# Tuning an Antibody Interface Against the Acyl Carrier Protein NodF

Target, acyl carrier protein NodF from *Hoeflea marina*: MRNQEIFETTRRIIAERAELDPASITHDTALADLDIHSLDLTEIIFDIEESFNIEVELDTVAAWEKLKTVDNIVALVAVLTGKDA

Starting antibody, heavy chain (HC) then light chain (LC), each numbered sequentially from its first residue: VH: EVQLVQSGAEVKKPGESLKISCKGSGYSFTESRIGWVRQMPGEGLEWLGIINLDTSFTKYSPSFQGQVTISVDKSINTAYLHWSSLKASDTAMYFCARVPRSPTRRRTVGLVLDPWGQGTLVTVSS VL: EIQMTQSPSTLSASVGDRVTITCRASQSVFEILAWYQQKPGKAPKLLIYKASSLHSGVPSRFSASGSGTEFTLTISGLQPDDFATYYCQQLLSSPGAFGQGTKVEIK

Backbone model:
């Protein structure tokens, strides 16, 4: 249930950035397939942090390289919001 | 024309509180972010943190987390940097800057700082 | 956290020279890097965003390149107005770190 809410918010943020219909975005959609560059991802992550009132620590290359699909972002947010519960 | 005007220079003693301001004009303040940057005497630039003026969402540099508070009064388009207890090591020039918000990738410039306020010199000495 | 190192720390050059300033990141920041110019007693000004994009109003003698971990700012045909300190900033992790600065002195 929480993951569905996180997914819906995440795809809305991504769709707005990419100028796409949110319905075209699925859990397994690759960010590269949406032509989302690293700069776009930085803004997307900031918008996600604001939407969920969390801090996403992406201060290592390994952390950034894990964000390949929409579901990777959803999973990250789920972990971070679960820590506040 | 976008402008950021900061409050005037401050001379304080260790242990005193201080709140300096950054007033914005010339754009939609509610769709912008304000960053704060410190420059100690004769030294380089240090990023302190950022605030979204619409939502008050704030993110701090790890080095400054808990050291200072960033806040906003959106009714007067003003961001603040606040110390509850100043230290001599807080002596520095403090700049605010607008962090443009780009809703789509077509105009994405990133979390750059443009324009900057004129700076507020804070001197903390006994 | 991502460390930004500029080189050189100071350089002296004559009007008309080509000067190059290097900024290195401790890990990849992709192309998420900006350059700023600061004159004594003044606030910095944005020169370059997205590693190589010239900000509006910046003279064409300024150019920049790089991605990943190594970035350069070049001034072709140095002018007296270019006496300043230059900073790079990585913007991958928000808020991002600045390099320590490069002071350009005109002979």
């Amino acid at each position: 249930m929480r993951n569905q809410e996180i997914f819906e918010t995440t795809r809305r943020i991504i769709a707005e950035r990419a100028e796409l219909d949110p319905a075209s975005i699925t859990h397994d959609t690759a960010l590269a397939d949406l032509d989302i560059h690293s700069l776009d991802l930085t803004e997307i992550i900031f918008d996600i942090e604001e939407s969920f009132n969390i801090e996403v620590e992406l201060d290592t290359v390994a952390a950034w390289e894990k964000l390949k699909t929409v579901d990777n972002i959803v999973a990250l947010v789920a972990v971070l919001t679960g820590k506040d519960a | 024309e976008v402008q950021l005007v900061q409050s005037g220079a401050e001379v304080k003693k260790p242990g005193e509180s201080l709140k300096i301001s950054c007033k914005g004009s010339g754009y939609s303040f509610t769709e912008s972010r304000i960053g704060w940057v410190r420059q100690m005497p004769g030294e380089g630039l240090e990023w302190l943190g950022i605030i979204n003026l619409d939502t008050s969402f704030t993110k701090y540099s790890p080095s400054f987390q808990g050291q200072v508070t960033i806040s906003v009064d959106k009714s007067i388009n003003t961001a603040y940097l606040h110390w509850s207890s100043l230290k001599a090591s807080d002596t520095a020039m403090y700049f605010c800057a607008r962090v443009p918000r780009s809703p789509t990738r077509r105009r994405t410039v990133g979390l750059v700082l443009d324009p900057w306020g004129q700076g507020t010199l804070v001197t903390v000495s006994s | 956290e991502i460390q930004m190192t500029q080189s050189p720390s100071t350089l002296s050059a004559s009007v008309g020279d080509r000067v190059t300033i290097t900024c290195r990141a401790s890990q990849s920041v992709f192309e998420i890097l900006a350059w700023y110019q600061q004159k004594p007693g003044k606030a910095p000004k944005l020169l370059i965003y997205k590693a190589s994009s010239l900000h509006s109003g910046v003279p064409s003698r300024f150019s920049a390149s790089g991605s990943g971990t190594e970035f350069t700012l070049t001034i072709s045909g140095l002018q007296p107005d270019d006496f300043a300190t230059y900073y790079c900033q990585q913007l991958l992790s928000s808020p991002g770190a600045f390099g320590q600065g490069t002071k350009v002195e005109i002979k």

Structures and outcomes alike are computed, not measured: the effect of each sequence change was inferred from how a structure prediction model rated the resulting interface.

## Step 1: HC N52R, HC V109W and LC I32F

These substitutions fell in CDR-H2, CDR-H3 and CDR-L1. Together they were predicted to be severely damaging, and the baseline stayed as it was. In the baseline, HC N52 hydrogen-bonded to and packed against the target's E50, LC I32 packed on S38 and L39, and HC V109 had no steady contact. The model could not place the triple variant with confidence, so there are no new contacts to read. All three side chains grew, and a likely reason is that the extra bulk did not fit, though the culprit cannot be singled out.

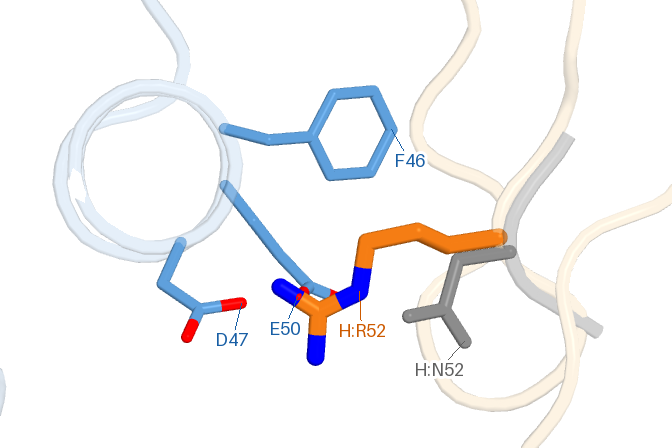
*HC N52R, with the old side chain in gray, the new one in orange and target residues F46, D47 and E50 in blue, laid onto the earlier design's pose. Here and below, any dashes link polar atoms that lie close in one sampled model; only those that persist from model to model count as bonds in the text.*

## Step 2: HC R105K

This single substitution in CDR-H3 exchanged one basic side chain for another. It was predicted to be tolerated, with no real change in affinity, and was not carried forward. HC R105 had paired its backbone with that of the target's R17, packed on A18, formed a salt bridge with D35, and hydrogen-bonded through its side chain to the backbone of L34 and D35. K105 kept the backbone pairing, the A18 packing and the salt bridge, but not the side chain's hydrogen bonds. The retained positive charge probably explains the even result.

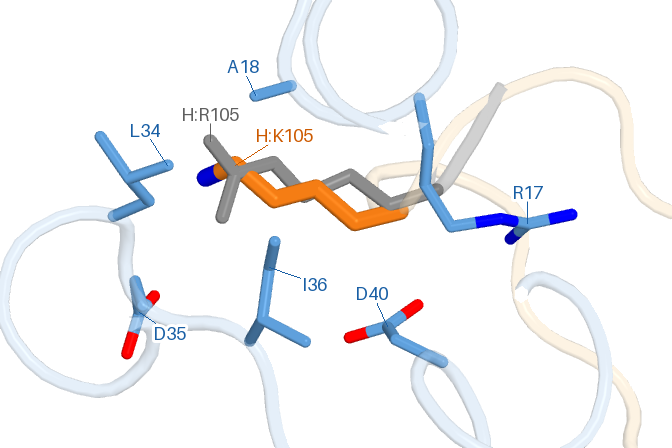
*HC R105K beside target residues R17, A18, L34, D35 and D40.*

## Step 3: HC R33K and HC F57G

The first substitution lay in CDR-H1, the second in CDR-H2. The pair was expected to be a far weaker binder, so the baseline was kept. HC R33 had formed a salt bridge with the target's E43, while HC F57 had packed on E49, E50 and N53. The variant had no reliably modelled position on the target. Lysine preserves the charge at position 33, whereas glycine removes the whole aromatic side chain at 57, so the loss of F57 is the more natural suspect, but the two were not separated.

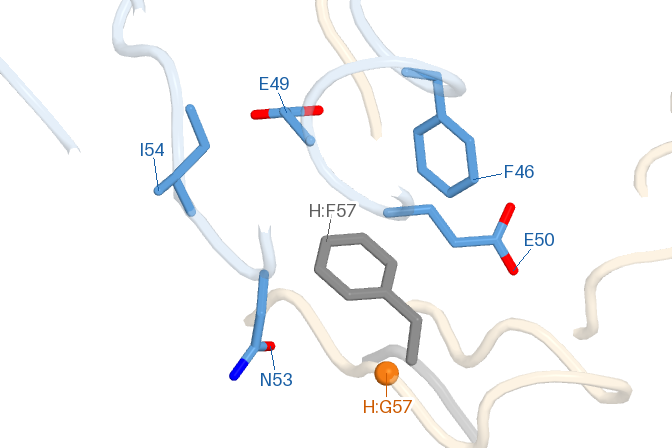
*HC F57G among target residues F46, E49, E50, N53 and I54, laid onto the earlier design's pose.*

## Step 4: HC V109Y, LC K50R and LC L92F

One substitution was in CDR-H3, one in CDR-L2 and one in CDR-L3. The trio ranked level with the baseline, which was retained. LC R50 still packed on the target's L39, as K50 had, and LC F92 still packed on W64, as L92 had. HC Y109, like V109, found no steady partner. Elsewhere, HC T55 lost its contacts with E50, and HC R105 lost its salt bridge with D35. The replacements on the light chain were similar in character to the originals, which probably helped them to fit.

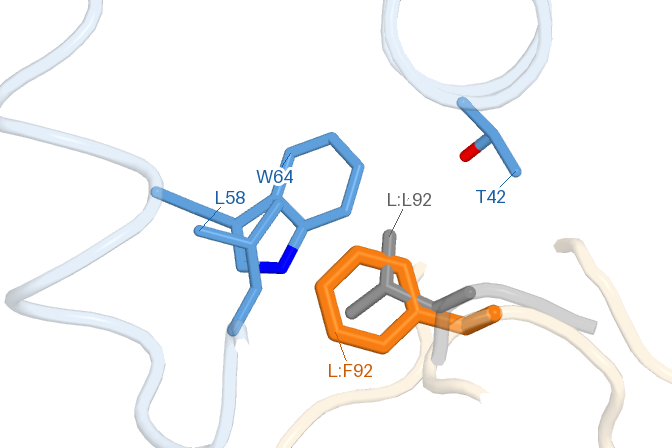
*LC L92F beside target residues T42, L58 and W64.*

## Step 5: HC R101Y and HC P103A

Both substitutions were in CDR-H3. The modelled interaction was essentially unchanged, and the baseline stood. HC R101 had made salt bridges with the target's D47 and E50; Y101 instead hydrogen-bonded to and packed on D47. HC P103 had only grazed E16 and R17, while A103 packed on E16. HC R33 also gained a salt bridge with D47, and LC E31 lost its hydrogen bond to S38. The new salt bridge from R33 may have offset the charge lost at position 101.

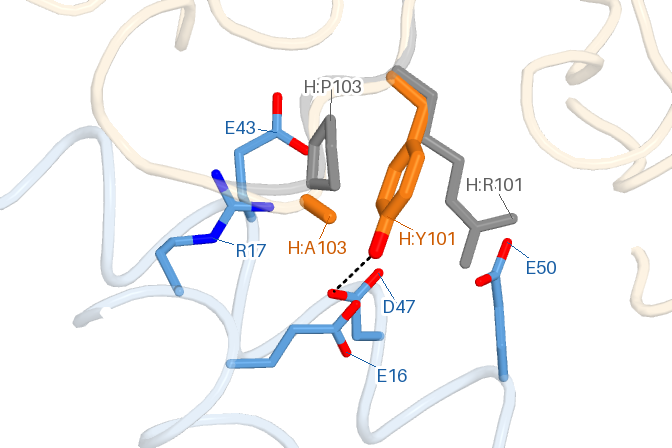
*HC R101Y and HC P103A near target residues E16, R17, E43, D47 and E50.*

## Step 6: HC F57K and HC R105L

Here CDR-H2 exchanged an aromatic residue for a basic one, and CDR-H3 a basic residue for a greasy one. The combination ranked far lower, and the baseline did not move. HC F57 had packed on the target's E49, E50 and N53; HC R105 had made its salt bridge with D35 along with its backbone contacts. No trustworthy placement emerged for the variant. Leucine cannot form a salt bridge with D35, which may have contributed. Lysine at 57 sits near two acidic residues, yet its charge did not rescue the pair.

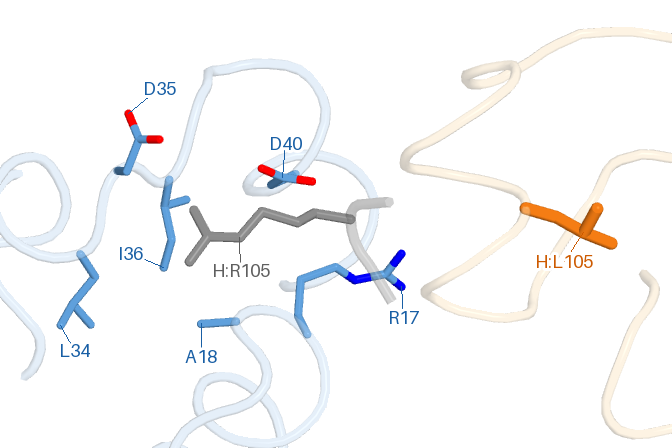
*HC R105L beside target residues R17, A18, L34, D35 and D40, laid onto the earlier design's pose.*

## Step 7: HC R101I, LC S28I and LC S93D

The sites were in CDR-H3, CDR-L1 and CDR-L3. This set was predicted to be strongly damaging, and the baseline was kept. HC R101 had bridged to the target's D47 and E50, whereas LC S28 and LC S93 had made only slight contact with V61 and L58, respectively. The model lost confidence in how the variant docked. Isoleucine can neither carry charge nor hydrogen-bond through its side chain, so it is a poor match for D47 and E50; whether that drove the result is unresolved.

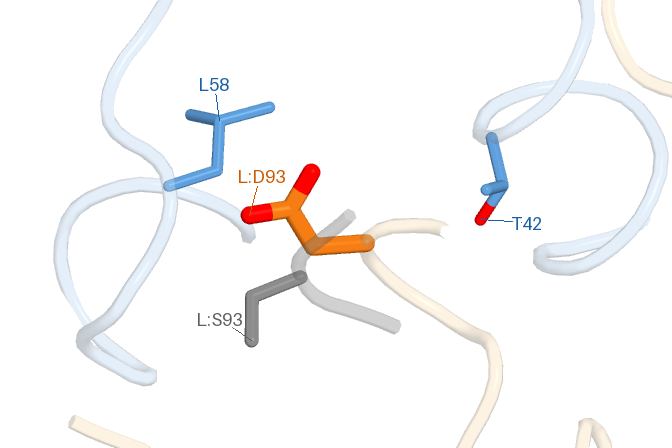
*LC S93D near target residues T42 and L58, laid onto the earlier design's pose.*

## Step 8: HC T55N and HC F57H

Both substitutions were in CDR-H2. They were expected to reduce affinity greatly, leaving the baseline in place. HC T55 had hydrogen-bonded to and packed on the target's E50, and HC F57 had packed on E49, E50 and N53. The variant's position on the target could not be modelled reliably. Histidine is aromatic but smaller and more polar than phenylalanine, so it may have been a weaker packing partner; the share owed to T55N is unknown.

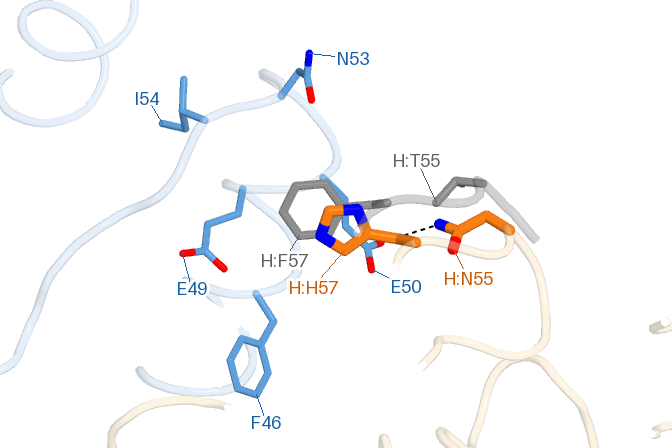
*HC T55N and HC F57H near target residues F46, E49, E50, N53 and I54.*

## Step 9: HC K59A, HC S102Q and HC P103K

The first substitution was in CDR-H2, the other two in CDR-H3. As a set they ranked far below the baseline, which was unchanged. HC K59 had formed a salt bridge with the target's E49 and packed on E49 and E55. HC S102 had offered a backbone hydrogen bond to R17, and HC P103 had lightly touched E16 and R17. The variant complex was too uncertain to interpret. Alanine removes a positive charge facing acidic residues, and lysine at 103 adds one near R17; either could have hurt.

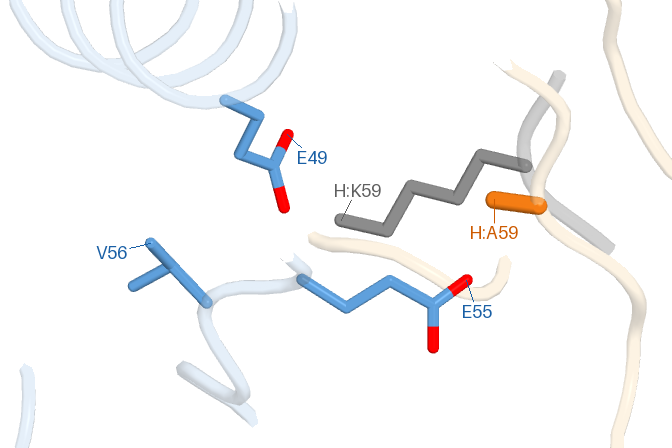
*HC K59A beside target residues E49, E55 and V56, laid onto the earlier design's pose.*

## Step 10: HC S102L and LC S28V

These substitutions put greasy side chains into CDR-H3 and CDR-L1. They were predicted to be tolerated, without a gain, so neither was adopted. HC L102 kept the hydrogen bond to the target's R17 that S102 had made. That bond comes from the binder's backbone, which probably explains why the side chain could change. LC V28 packed on V61, where S28 had made only passing contact, but this brought no predicted benefit.

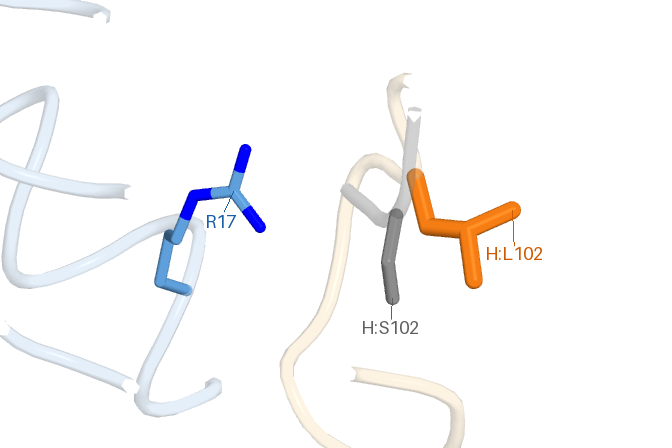
*HC S102L beside target residue R17.*

## Step 11: HC T108S

This lone substitution in CDR-H3 trimmed a small polar side chain. The modelled interaction got stronger, and HC S108 entered the baseline. T108 had hydrogen-bonded to the target's R17 and packed on L39; S108 hydrogen-bonded to E43 instead. HC R33 exchanged its salt bridge with E43 for ones with D47 and E50, while HC T55 lost its contacts with E50. Perhaps the smaller serine allowed this rearrangement, which brought R33 to two acidic partners.

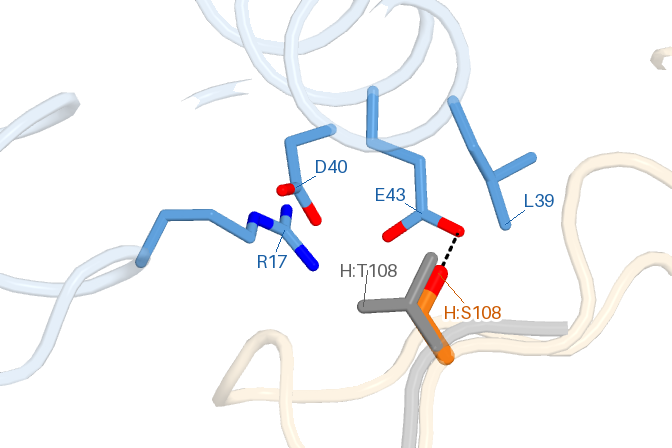
*HC T108S near target residues R17, L39, D40 and E43.*

## Step 12: HC F57Y and HC R105K

CDR-H2 gained a hydroxyl on its aromatic ring, and CDR-H3 again exchanged arginine for lysine. The pair was expected to enhance affinity, and both substitutions were carried forward. HC Y57 kept F57's packing on the target's E49, E50 and N53, added F46 and I54, and hydrogen-bonded to the backbone of I54. HC K105 gained a salt bridge with D35, absent from this baseline, while giving up side-chain hydrogen bonds to the backbone of L34 and D35. The broader aromatic contact may have helped, but the two effects were not isolated.

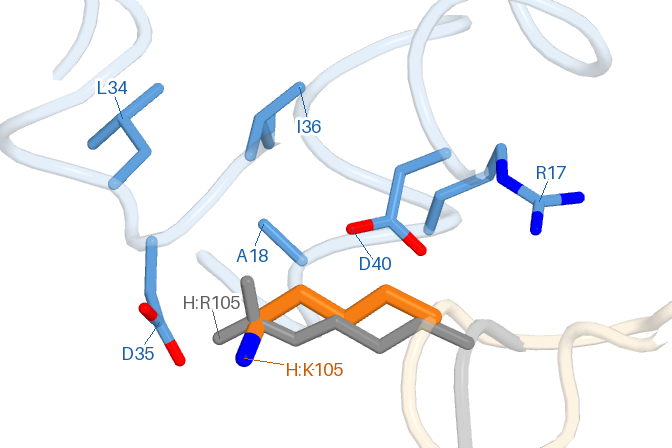
*HC R105K beside target residues R17, A18, L34, D35 and D40.*

## Step 13: LC F30G

This single substitution removed an aromatic side chain from CDR-L1. It was predicted to be damaging, though not drastically, and the baseline held. LC F30 had packed on the target's S38 and W64, while G30 made no steady contact. HC K105 also lost its packing on D40, and HC R106 its salt bridge with E19. As glycine has no side chain to pack with, the lost contact with W64 is a plausible cause.

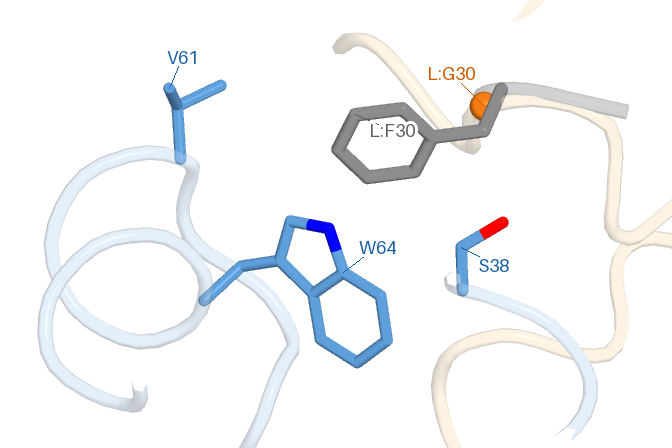
*LC F30G near target residues S38, V61 and W64.*

## Step 14: HC Y57K and HC R106K

CDR-H2 lost its aromatic ring to lysine, and CDR-H3 exchanged one basic residue for another. The pair was expected to be a much weaker binder, and the baseline remained. HC Y57 had packed on the target's F46, E49, E50, N53 and I54 and hydrogen-bonded to the backbone of I54; HC R106 had formed a salt bridge with E19. The model gave no dependable arrangement for the variant. Since R106K keeps its charge, losing the aromatic ring seems the likelier cause, but this remains an inference.

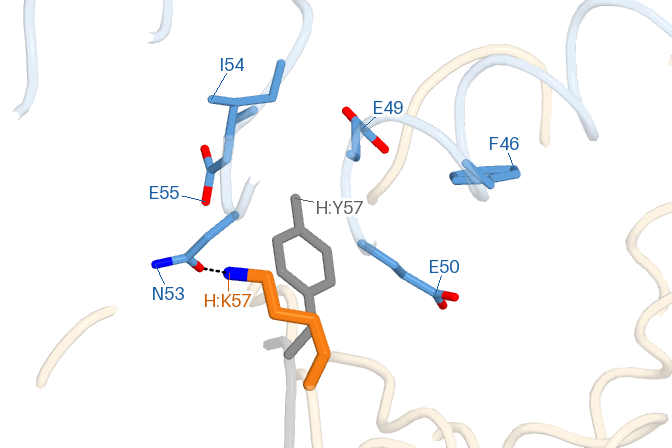
*HC Y57K among target residues F46, E49, E50, N53, I54 and E55.*

## Step 15: HC Y57F, HC V109Q and LC I32V

Position 57 in CDR-H2 returned to phenylalanine, with further substitutions in CDR-H3 and CDR-L1. The set ranked higher, and all three entered the baseline. HC F57 kept its packing on the target's F46, E49, E50 and N53, but lost I54 and the hydrogen bond. HC Q109 only brushed L39 and E43, without V109's backbone hydrogen bond to E43. LC V32 kept S38 and L39 and added T42. HC K105 and HC S108 lost some packing, on D35 and L39, respectively. With more contacts lost than gained, the contacts do not clearly explain the improvement.

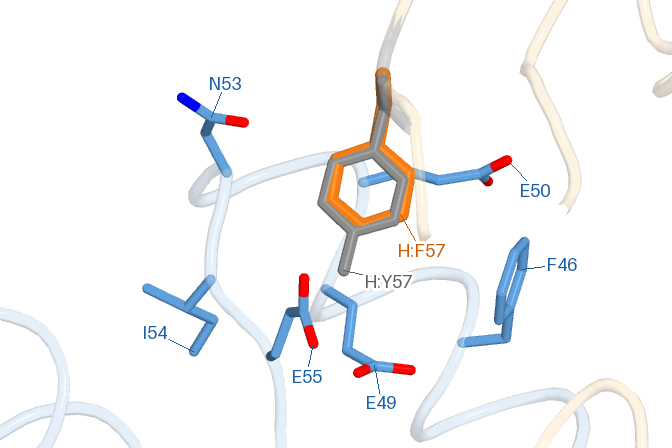
*HC Y57F among target residues F46, E49, E50, N53, I54 and E55.*

## Step 16: HC N52S and HC S102G

Two small substitutions were made in CDR-H2 and CDR-H3. They were predicted to be neutral, and the baseline was not altered. HC S52 kept both the hydrogen bond and the packing with the target's E50, and HC G102 kept the backbone hydrogen bond to R17. HC F57 regained packing on I54, while LC V32 lost T42. Serine, like asparagine, is small and polar, which probably let it fill the same role.

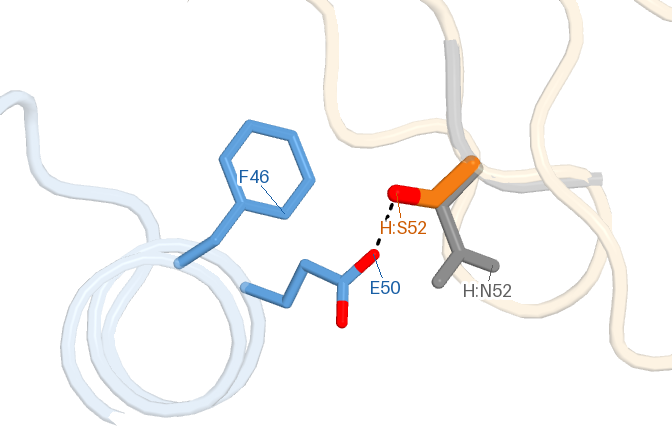
*HC N52S beside target residues F46 and E50.*

## Step 17: HC R33S, HC P103S and LC F30I

These substitutions were in CDR-H1, CDR-H3 and CDR-L1. The modelled interaction became far weaker, and the baseline was kept. HC R33 had packed on the target's F46 and formed salt bridges with D47 and E50; S33 merely touched F46. LC I30 still packed on S38 but lost W64, and HC S103 made the same faint contacts as P103. HC R101 gained a salt bridge with E50 but lost one with E16, and HC K105 lost its own with D35. The charge missing at position 33 is a reasonable suspect, with LC F30I possibly adding to the harm.

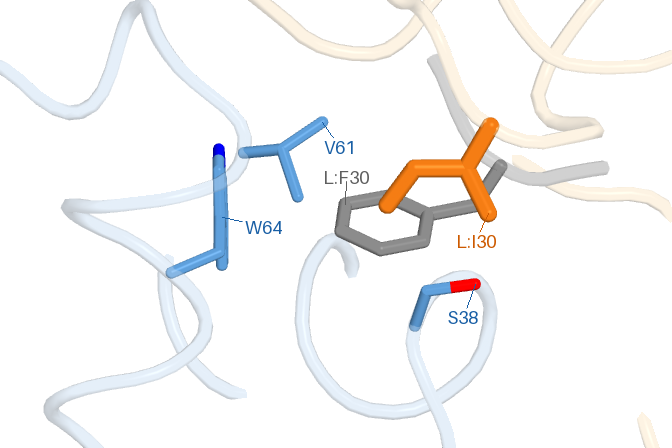
*LC F30I near target residues S38, V61 and W64.*

## Step 18: HC N52S, HC D54Y and HC S102G

Two substitutions were in CDR-H2 and one in CDR-H3. The trio ranked about even with the baseline, and none was adopted. HC S52 again kept its contacts with the target's E50. HC Y54, like D54, had no steady partner, which may be why so large a change cost little. HC G102 now made only light contact with R17 and E43, HC F57 gained I54, and LC Q27 lost its hydrogen bond to the backbone of V61.

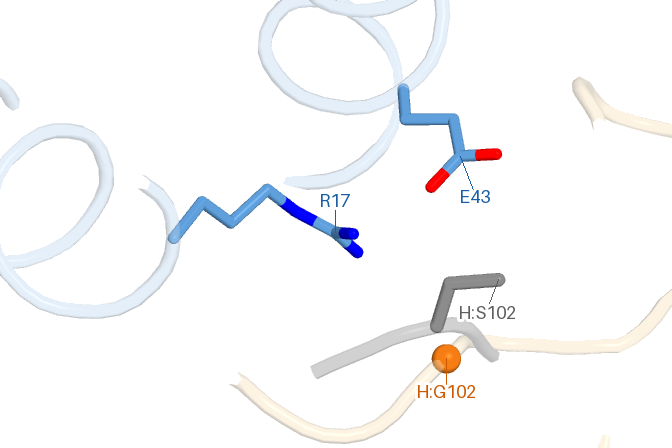
*HC S102G near target residues R17 and E43.*

## The best design

The design reached at step 15 finished as the overall best and is predicted to be a far stronger binder than the starting antibody. It differs from it by HC R105K, HC T108S, HC V109Q and LC I32V; position 57 ended as the phenylalanine it began with.

Final antibody, heavy chain then light chain: VH: EVQLVQSGAEVKKPGESLKISCKGSGYSFTESRIGWVRQMPGEGLEWLGIINLDTSFTKYSPSFQGQVTISVDKSINTAYLHWSSLKASDTAMYFCARVPRSPTKRRSQGLVLDPWGQGTLVTVSS VL: EIQMTQSPSTLSASVGDRVTITCRASQSVFEVLAWYQQKPGKAPKLLIYKASSLHSGVPSRFSASGSGTEFTLTISGLQPDDFATYYCQQLLSSPGAFGQGTKVEIK

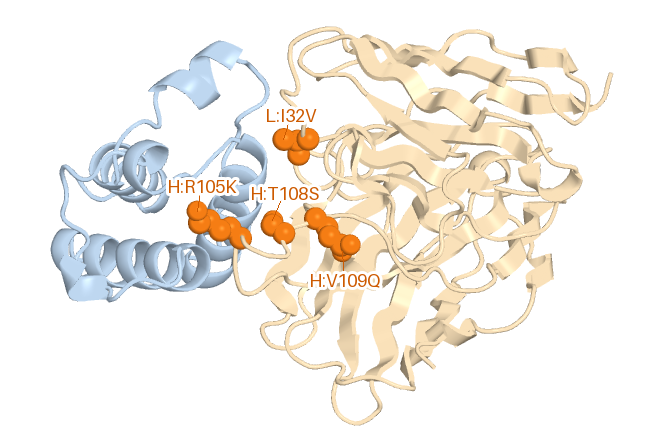
*The whole final complex, with the target in pale blue, the binder in pale orange and the side chains that differ from the start as orange spheres.*

## What this target wants from a binder

The predictions favor a basic heavy-chain surface against the target's acidic residues. HC R33 faces D47 and E50, HC K59 faces E49, and HC K105 faces D35. Every loss of charge at these positions came in a set that ranked far lower, though never alone. At 105, lysine and arginine both served. R33K also appeared in a failed set, so a charge alone may not suffice at 33. HC R101 looks more flexible, since tyrosine was tolerated there.

HC 57 favors a large aromatic residue that packs around F46, E49, E50 and N53. Phenylalanine and tyrosine both appeared in improved designs, while glycine, lysine and histidine appeared only in sets that fared far worse. On the light chain, F30 should stay aromatic to pack on S38 and W64: its change to glycine was harmful by itself. LC 32 suits a compact greasy residue such as valine or isoleucine.

Small polar residues suit HC 52, beside E50, and HC 108, where serine alone brought a predicted gain. HC 102 accepts leucine or glycine, and HC 54 accepts tyrosine, but neither freedom brought an advantage.

What to avoid, on these predictions, is stripping positive charge from the acidic face, replacing the aromatic residues at HC 57 and LC 30, and, more tentatively, adding bulk at HC 52, HC 109 or LC 32. The last caution rests on a single combined set, and tyrosine at HC 109 was tolerated.